The starting design is a 94-residue minibinder that lays its first and fourth helices against a DUF1330 domain-containing protein from Pseudomonadota. All structures and changes in binding described here are computed, and none has been checked by experiment.

Target sequence: MADKPAYILVDVDIHNPEIYEDYKQKVVPIVTAFRGEYIARGGTLDVIQDELWHPTRLVLLKFPSVAQAKAFVNSPEYAPVKQMRLDNSSGTLVIIEGC

Starting binder: SNVDYDEVKDLAKMVYRNAKGDIDEFLDKIRQLADILYELLDEEEDPELRKMAIKIIKMAEDYLENPDDYDDTKAAFDIMYDTFSLIAEILQSQ

Structure prediction before any mutation:
């Protein structure tokens, strides 16, 4: 049986837009190298209900498996670019096993 | 294409992961990456993709010639990152 896909959902509040734009460009080749695919990236939100949290900017990535998503998140290759995100934003990143 | 893009990406990862390790292994991975990029260059007709490959090869060869002129971790990251960018662009163009 084939592996279930995995998704990374990020909600991010950007603190330094100019620096964060650089992060957005720099991270794409690394996501691609780990076989990630952008499904949604900062698209317009229609927030229907926000009792648990209020999303501000959502990113949805698809990976071939939970293992591959974890490999990307924890990779040495991503680490210095990840730090740009951590230093210039607040948010949540979660890996979700898909169907 | 005769070039395996997963092999190119793996070599690029190994360049970066070896930057603080054994110097002979680090230099060996840089040489292997340059070699496979020369093979890719022989097959690539798109001028922009050729320019990207040439830039990476030059970075690799400049490091190999004068390693003391560079921060090993930064040089390794730049070589790896530009290689990832090249492969992403190639795959997008297909």
């Amino acid at each position: 049986m084939a592996d279930k896909p995995a998704y990374i959902l990020v909600d991010v509040d950007i603190h330094n837009p100019e620096i964060y734009e650089d992060y957005k460009q720099k991270v794409v080749p690394i996501v691609t190298a780990f076989r990630g695919e952008y499904i949604a990236r900062g698209g317009t939100l229609d927030v229907i209900q926000d009792e648990l949290w209020h999303p501000t900017r959502l990113v949805l990535l698809k990976f071939p498996s939970v293992a591959q998503a974890k490999a990307f998140v924890n990779s040495p290759e991503y680490a210095p670019v990840k730090q740009m995100r951590l230093d210039n934003s607040s948010g949540t990143l979660v890996i979700i096993e898909g169907c | 294409s005769n070039v395996d893009y997963d092999e190119v990406k793996d070599l690029a990862k190994m360049v970066y992961r070896n930057a603080k390790g054994d110097i002979d292994e680090f230099l060996d991975k840089i040489r292997q990456l340059a070699d496979i990029l020369y093979e890719l260059l022989d097959e690539e007709e798109d001028p922009e993709l050729r320019k990207m490959a040439i830039k990476i090869i030059k970075m690799a060869e400049d490091y190999l010639e004068n390693p003391d002129d560079y921060d090993d971790t930064k040089a390794a990251f730049d070589i790896m990152y530009d290689t990832f960018s090249l492969i992403a662009e190639i795959l997008q163009s297909q």

From the binder's first helix, Lys9 rests on target Ala33, Lys13 on Phe34 and Glu77, and Tyr16 on Pro76 and Glu77. Binder Arg17 lies against target Pro76 and forms a salt bridge with Glu77 in the same loop.

From the fourth helix, Phe77 meets target Pro80, and Met80 meets target Glu77. Binder Tyr81 covers target Lys26, Pro29 and Ile30 and hydrogen-bonds to the Lys26 backbone, while binder Phe84 spans Pro29, Ile30, Ala33 and Glu77. Further along, binder Ser85 touches target Pro29, and Ala88 touches target Thr32.

## Design 1: Phe77Asn

With Phe77Asn in the binder, the complex is predicted to weaken greatly. The phenyl ring sits against target Pro80, whereas the asparagine variant cannot be placed reliably on the target. A small polar amide is probably a poor partner for proline's nonpolar ring. The starting design remains the template, the best design so far and the base for the next edit.

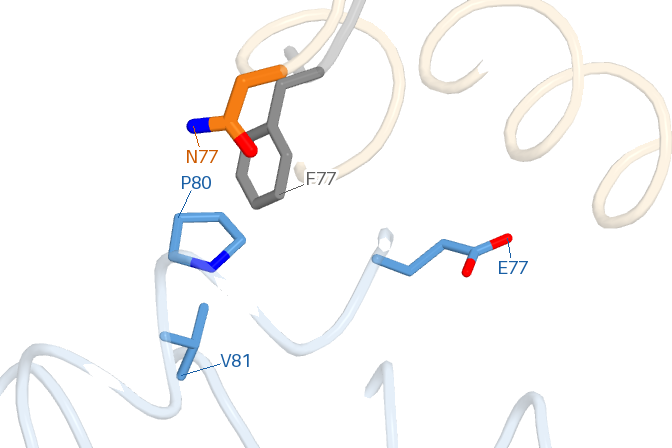
Phe77Asn near target Glu77, Pro80 and Val81, with the old side chain in gray, the new one in orange and target residues in blue. Dashes in these pictures mark polar contacts in a single prediction; the text follows the consensus of the predictions, so the two can differ.

## Design 2: Ala88His

Ala88His gives what is predicted to be a better binder. Alanine reaches only target Thr32, but histidine lies against Val28, Pro29 and Thr32 and hydrogen-bonds to the threonine. Its ring seems to suit this mixed surface, offering both a flat face and a polar edge. His88 joins the template.

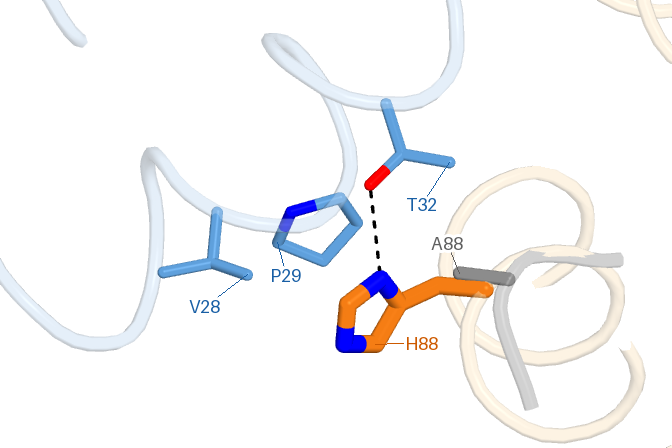
Ala88His beside target Val28, Pro29 and Thr32.

## Design 3: Arg17His

In the modelled complex, Arg17His is a strongly affinity-reducing edit. Histidine touches target Glu77 and hydrogen-bonds to it, but arginine's salt bridge and its contact with Pro76 are gone. A hydrogen bond from a shorter, mostly neutral side chain apparently cannot replace them, and the template keeps Arg17.

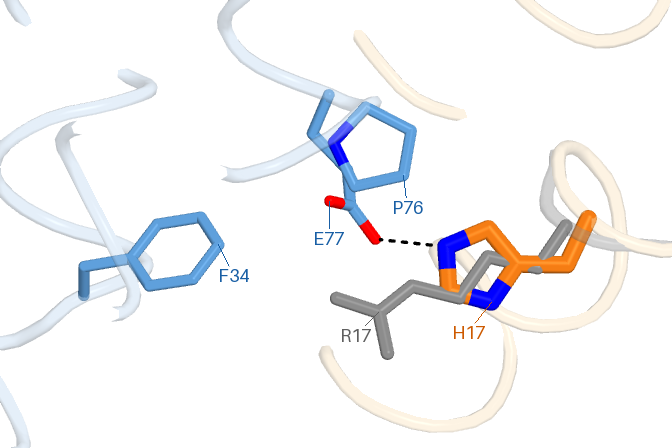
Arg17His with target Phe34, Pro76 and Glu77.

## Design 4: Asp82Ala

The expected effect of Asp82Ala on affinity is beneficial. Neither side chain makes a lasting contact with the target, so the interface does not explain the gain. Alanine favors helices more than aspartate does and may steady the binder's fourth helix, though that is conjecture. Ala82 is carried forward with His88.

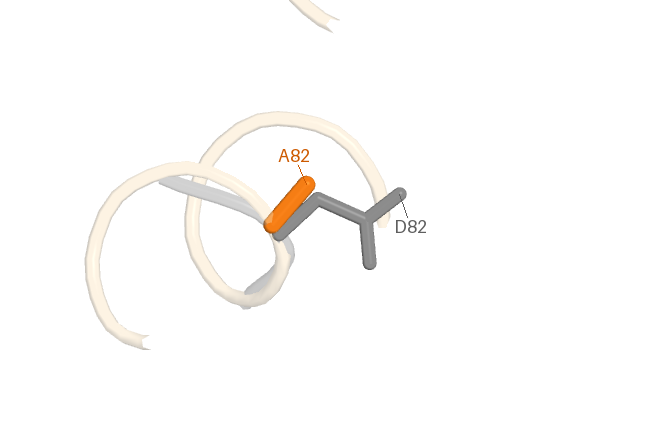
Asp82Ala on the binder, with no target residue close enough to draw.

## Design 5: Phe84Tyr

For the binder carrying Phe84Tyr, predicted association is strongly disfavored relative to the template. Tyrosine still reaches target Pro29, Ile30, Ala33 and Glu77, but binder Lys13 loses its contacts with Phe34 and Glu77. The added hydroxyl may be hard to accommodate here and may disturb the neighboring packing.

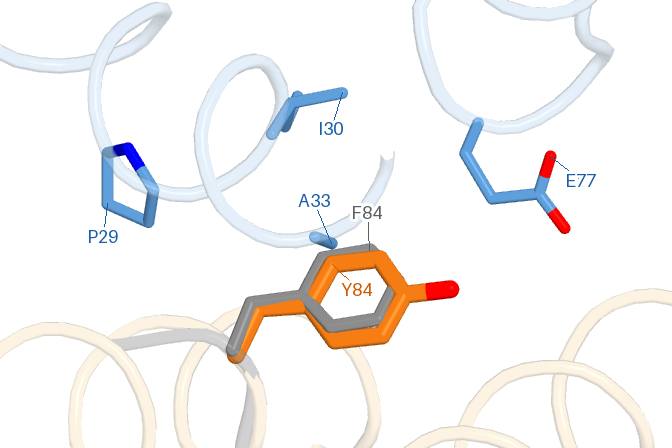
Phe84Tyr among target Pro29, Ile30, Ala33 and Glu77.

## Design 6: Phe84Leu

Owing to Phe84Leu, the modelled complex weakens. Leucine retains target Ala33 but gives up Pro29, Ile30 and Glu77, while binder Lys13 gains a contact with Ala33. Together with the heavier penalty for tyrosine, this suggests that the site needs both the reach of a ring and a nonpolar tip. Phe84 stays.

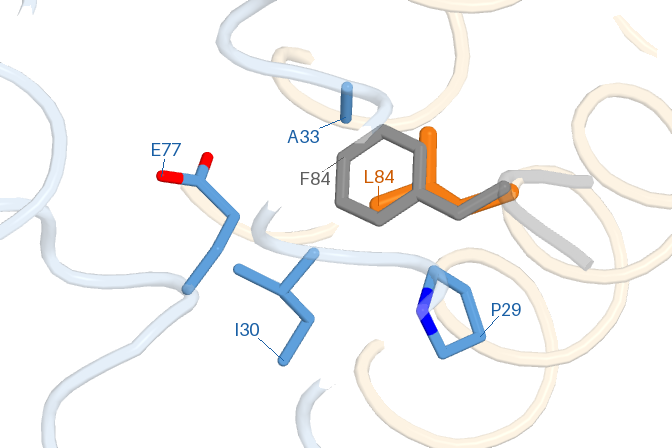
Phe84Leu facing target Pro29, Ile30, Ala33 and Glu77.

## Design 7: Arg17Lys

Arg17Lys is computed to make a worse binder. Lysine keeps the positive charge yet only grazes target Glu77, with neither the salt bridge nor the Pro76 contact. Charge alone seems insufficient, and arginine's longer reach and broad guanidinium group probably matter too.

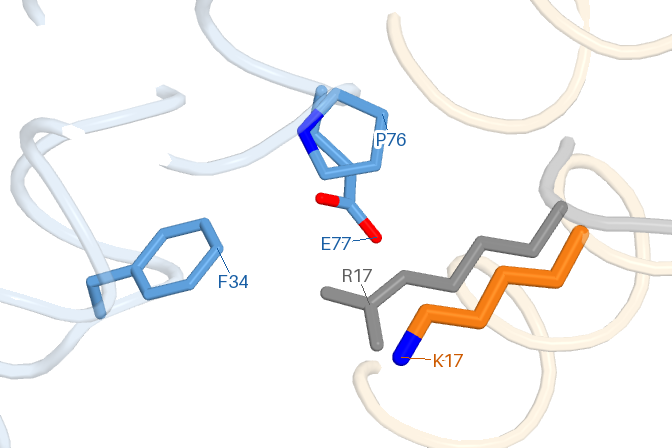
Arg17Lys near target Phe34, Pro76 and Glu77.

## Design 8: Lys13Leu

The Lys13Leu variant has sharply reduced predicted affinity for the target. Leucine touches target Phe34 and Glu77 just as lysine does, so the contact partners do not account for the drop. One possibility is that a positive charge near Glu77 helps even without a salt bridge. The template retains Lys13.

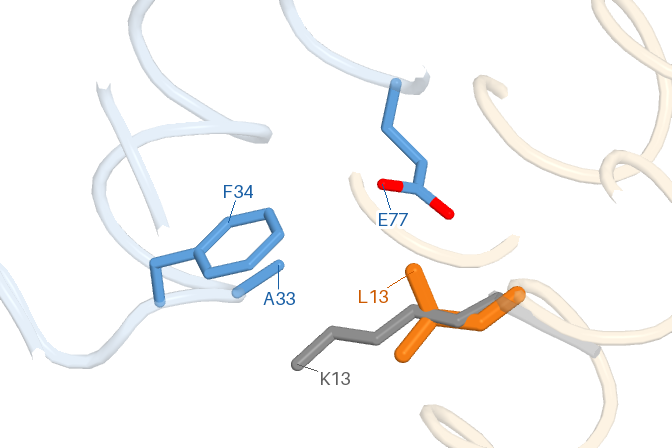
Lys13Leu alongside target Ala33, Phe34 and Glu77.

## Design 9: Glu89Lys

From Glu89Lys, essentially no effect on affinity is expected. Although it follows binder His88 directly, this position has no persistent contact with the target as either residue, which may be why it tolerates a charge reversal. The edit is not carried forward.

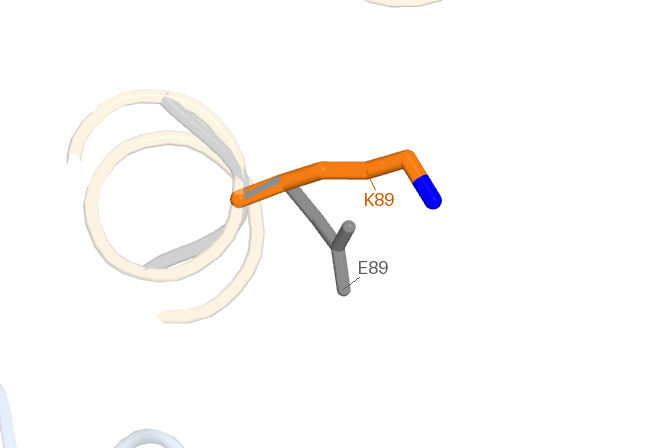
Glu89Lys on the binder, with no target residue within drawing range.

## Design 10: Arg17Trp

With Arg17Trp, association is predicted to be far less favorable than for the template. No trustworthy bound arrangement emerges, so there are no new contacts to interpret. The bulky, neutral indole cannot reproduce arginine's salt bridge to target Glu77 and may fit poorly beside Pro76.

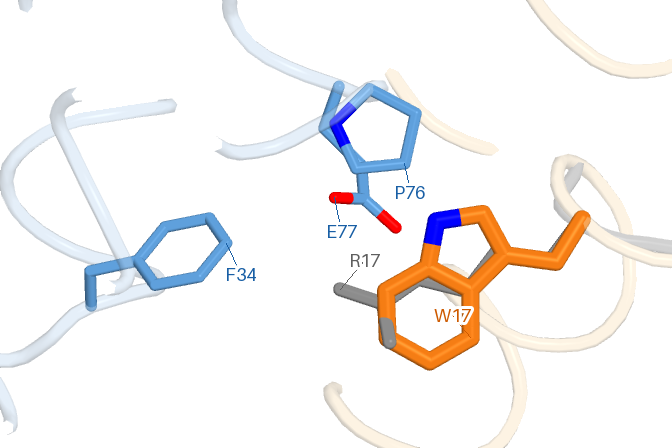
Arg17Trp laid onto the earlier design's pose, with target Phe34, Pro76 and Glu77.

## Design 11: His88Asn

As a result of His88Asn, the complex is expected to weaken. Asparagine still touches target Thr32 and hydrogen-bonds to it, but no longer reaches Val28 or Pro29. This suggests that histidine owes part of its value to the surface its ring covers.

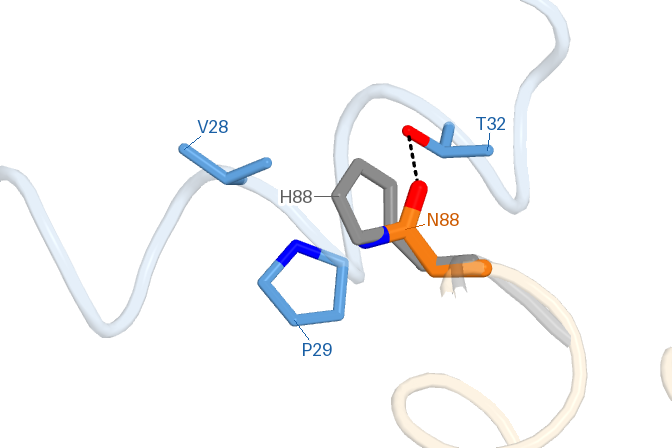
His88Asn next to target Val28, Pro29 and Thr32.

## Design 12: Phe77Ile

Phe77Ile comes out as a much worse binder in the prediction. Isoleucine still meets target Pro80, but binder Tyr81 leaves Lys26 and Pro29, picks up Val81, and moves its hydrogen bond from the backbone of target Lys26 to that of Glu77. Since asparagine also fares badly, the phenyl ring may be needed both to cover Pro80 and to keep Tyr81 seated.

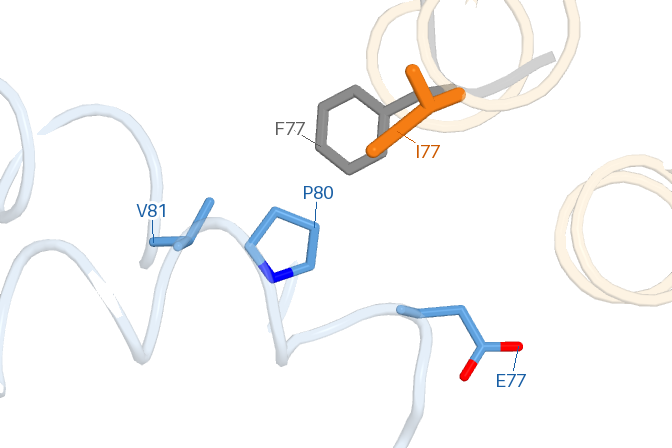
Phe77Ile with target Glu77, Pro80 and Val81.

## Design 13: His88Arg

His88Arg lowers the binder's computed affinity steeply. Histidine fits against target Val28, Pro29 and Thr32, but with arginine the binder's placement becomes uncertain. A long, flexible, charged side chain presumably suits this uncharged patch less well than a compact ring. His88 remains.

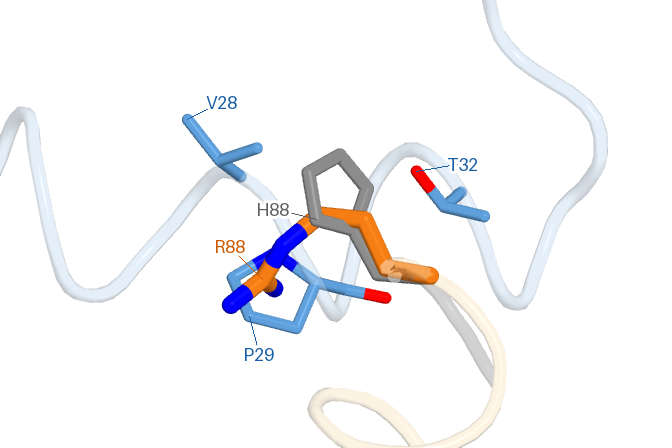
His88Arg superimposed on the earlier design's pose, near target Val28, Pro29 and Thr32.

## Design 14: Met80Glu

The predicted effect of Met80Glu on affinity is severely detrimental. Methionine lies against target Glu77, and the variant yields no dependable model of the complex. The edit would put one carboxylate beside another, so repulsion is a plausible cause.

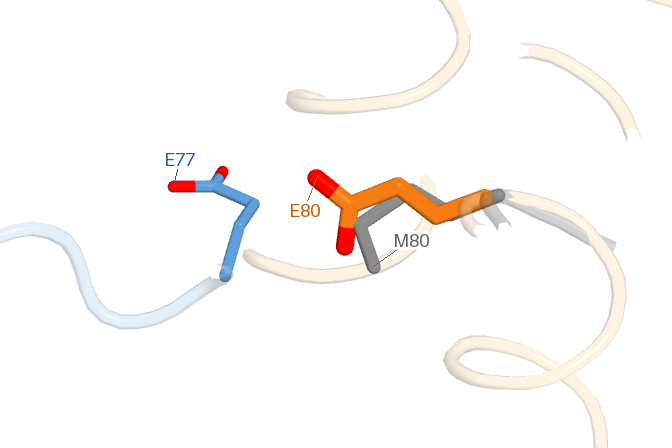
Met80Glu placed on the earlier design's pose, beside target Glu77.

## Design 15: Arg17Met

For the binder with Arg17Met, modelled association falls far below that of the template. Methionine preserves the contact with target Pro76 but loses the salt bridge to Glu77. Of the replacements tried here, lysine costs least, which suggests that positive charge helps and that arginine adds the geometry to use it.

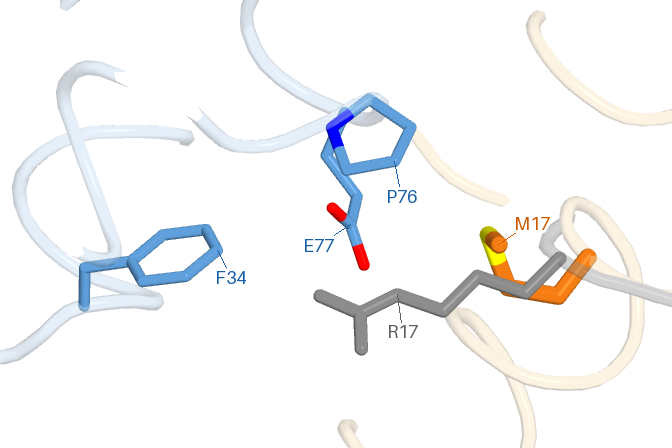
Arg17Met alongside target Phe34, Pro76 and Glu77.

## Design 16: Lys9Ile

Owing to Lys9Ile, the complex is predicted to strengthen. Both side chains rest on target Ala33, so no new partner explains the gain. Isoleucine may offer a better nonpolar match for that methyl group, and removing a positive charge near target Arg35 could also help. Ile9 enters the template.

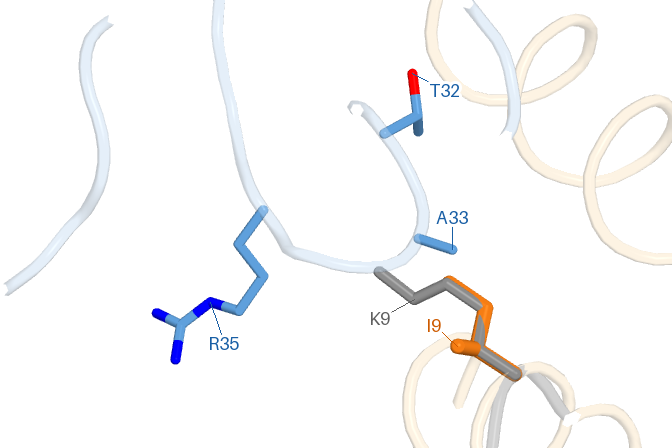
Lys9Ile near target Thr32, Ala33 and Arg35.

## What this target wants from a binder

The best design overall combines Lys9Ile, Asp82Ala and Ala88His. It is predicted to bind far better than the start, and its interface is modelled with confidence.

Final binder: SNVDYDEVIDLAKMVYRNAKGDIDEFLDKIRQLADILYELLDEEEDPELRKMAIKIIKMAEDYLENPDDYDDTKAAFDIMYATFSLIHEILQSQ

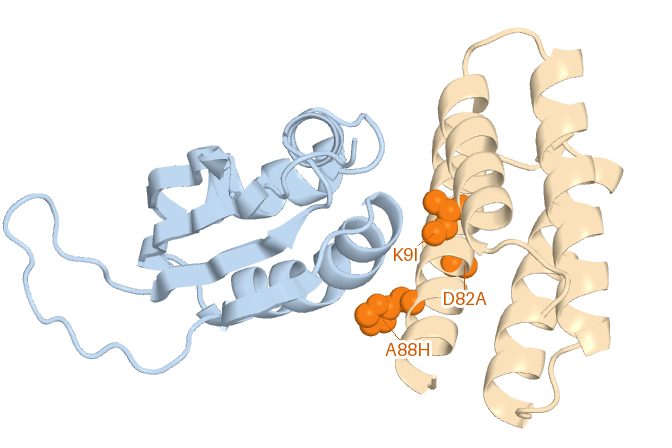
The whole final complex, with the target in pale blue, the binder in pale orange and the side chains that differ from the start as orange spheres.

The predictions favor aromatic side chains against the target's helices: binder Phe77 on target Pro80, Phe84 across Pro29, Ile30 and Ala33, and His88 over Val28 and Pro29 with a hydrogen bond to Thr32. Around target Glu77 they favor binder Arg17 for its salt bridge, a positive Lys13 and an uncharged Met80. Isoleucine is preferred to lysine at binder position 9, and alanine to aspartate at 82, outside the contact surface. Binder Tyr16, Tyr81 and Ser85 also line the interface, but their preferences are untested.

The predictions argue against an acid at binder position 80, leucine at 13, and any of the tested substitutes for Arg17 or His88. They also disfavor trading Phe77 or Phe84 for a smaller side chain, or adding a hydroxyl to Phe84, even when the new residue still touches the same part of the target.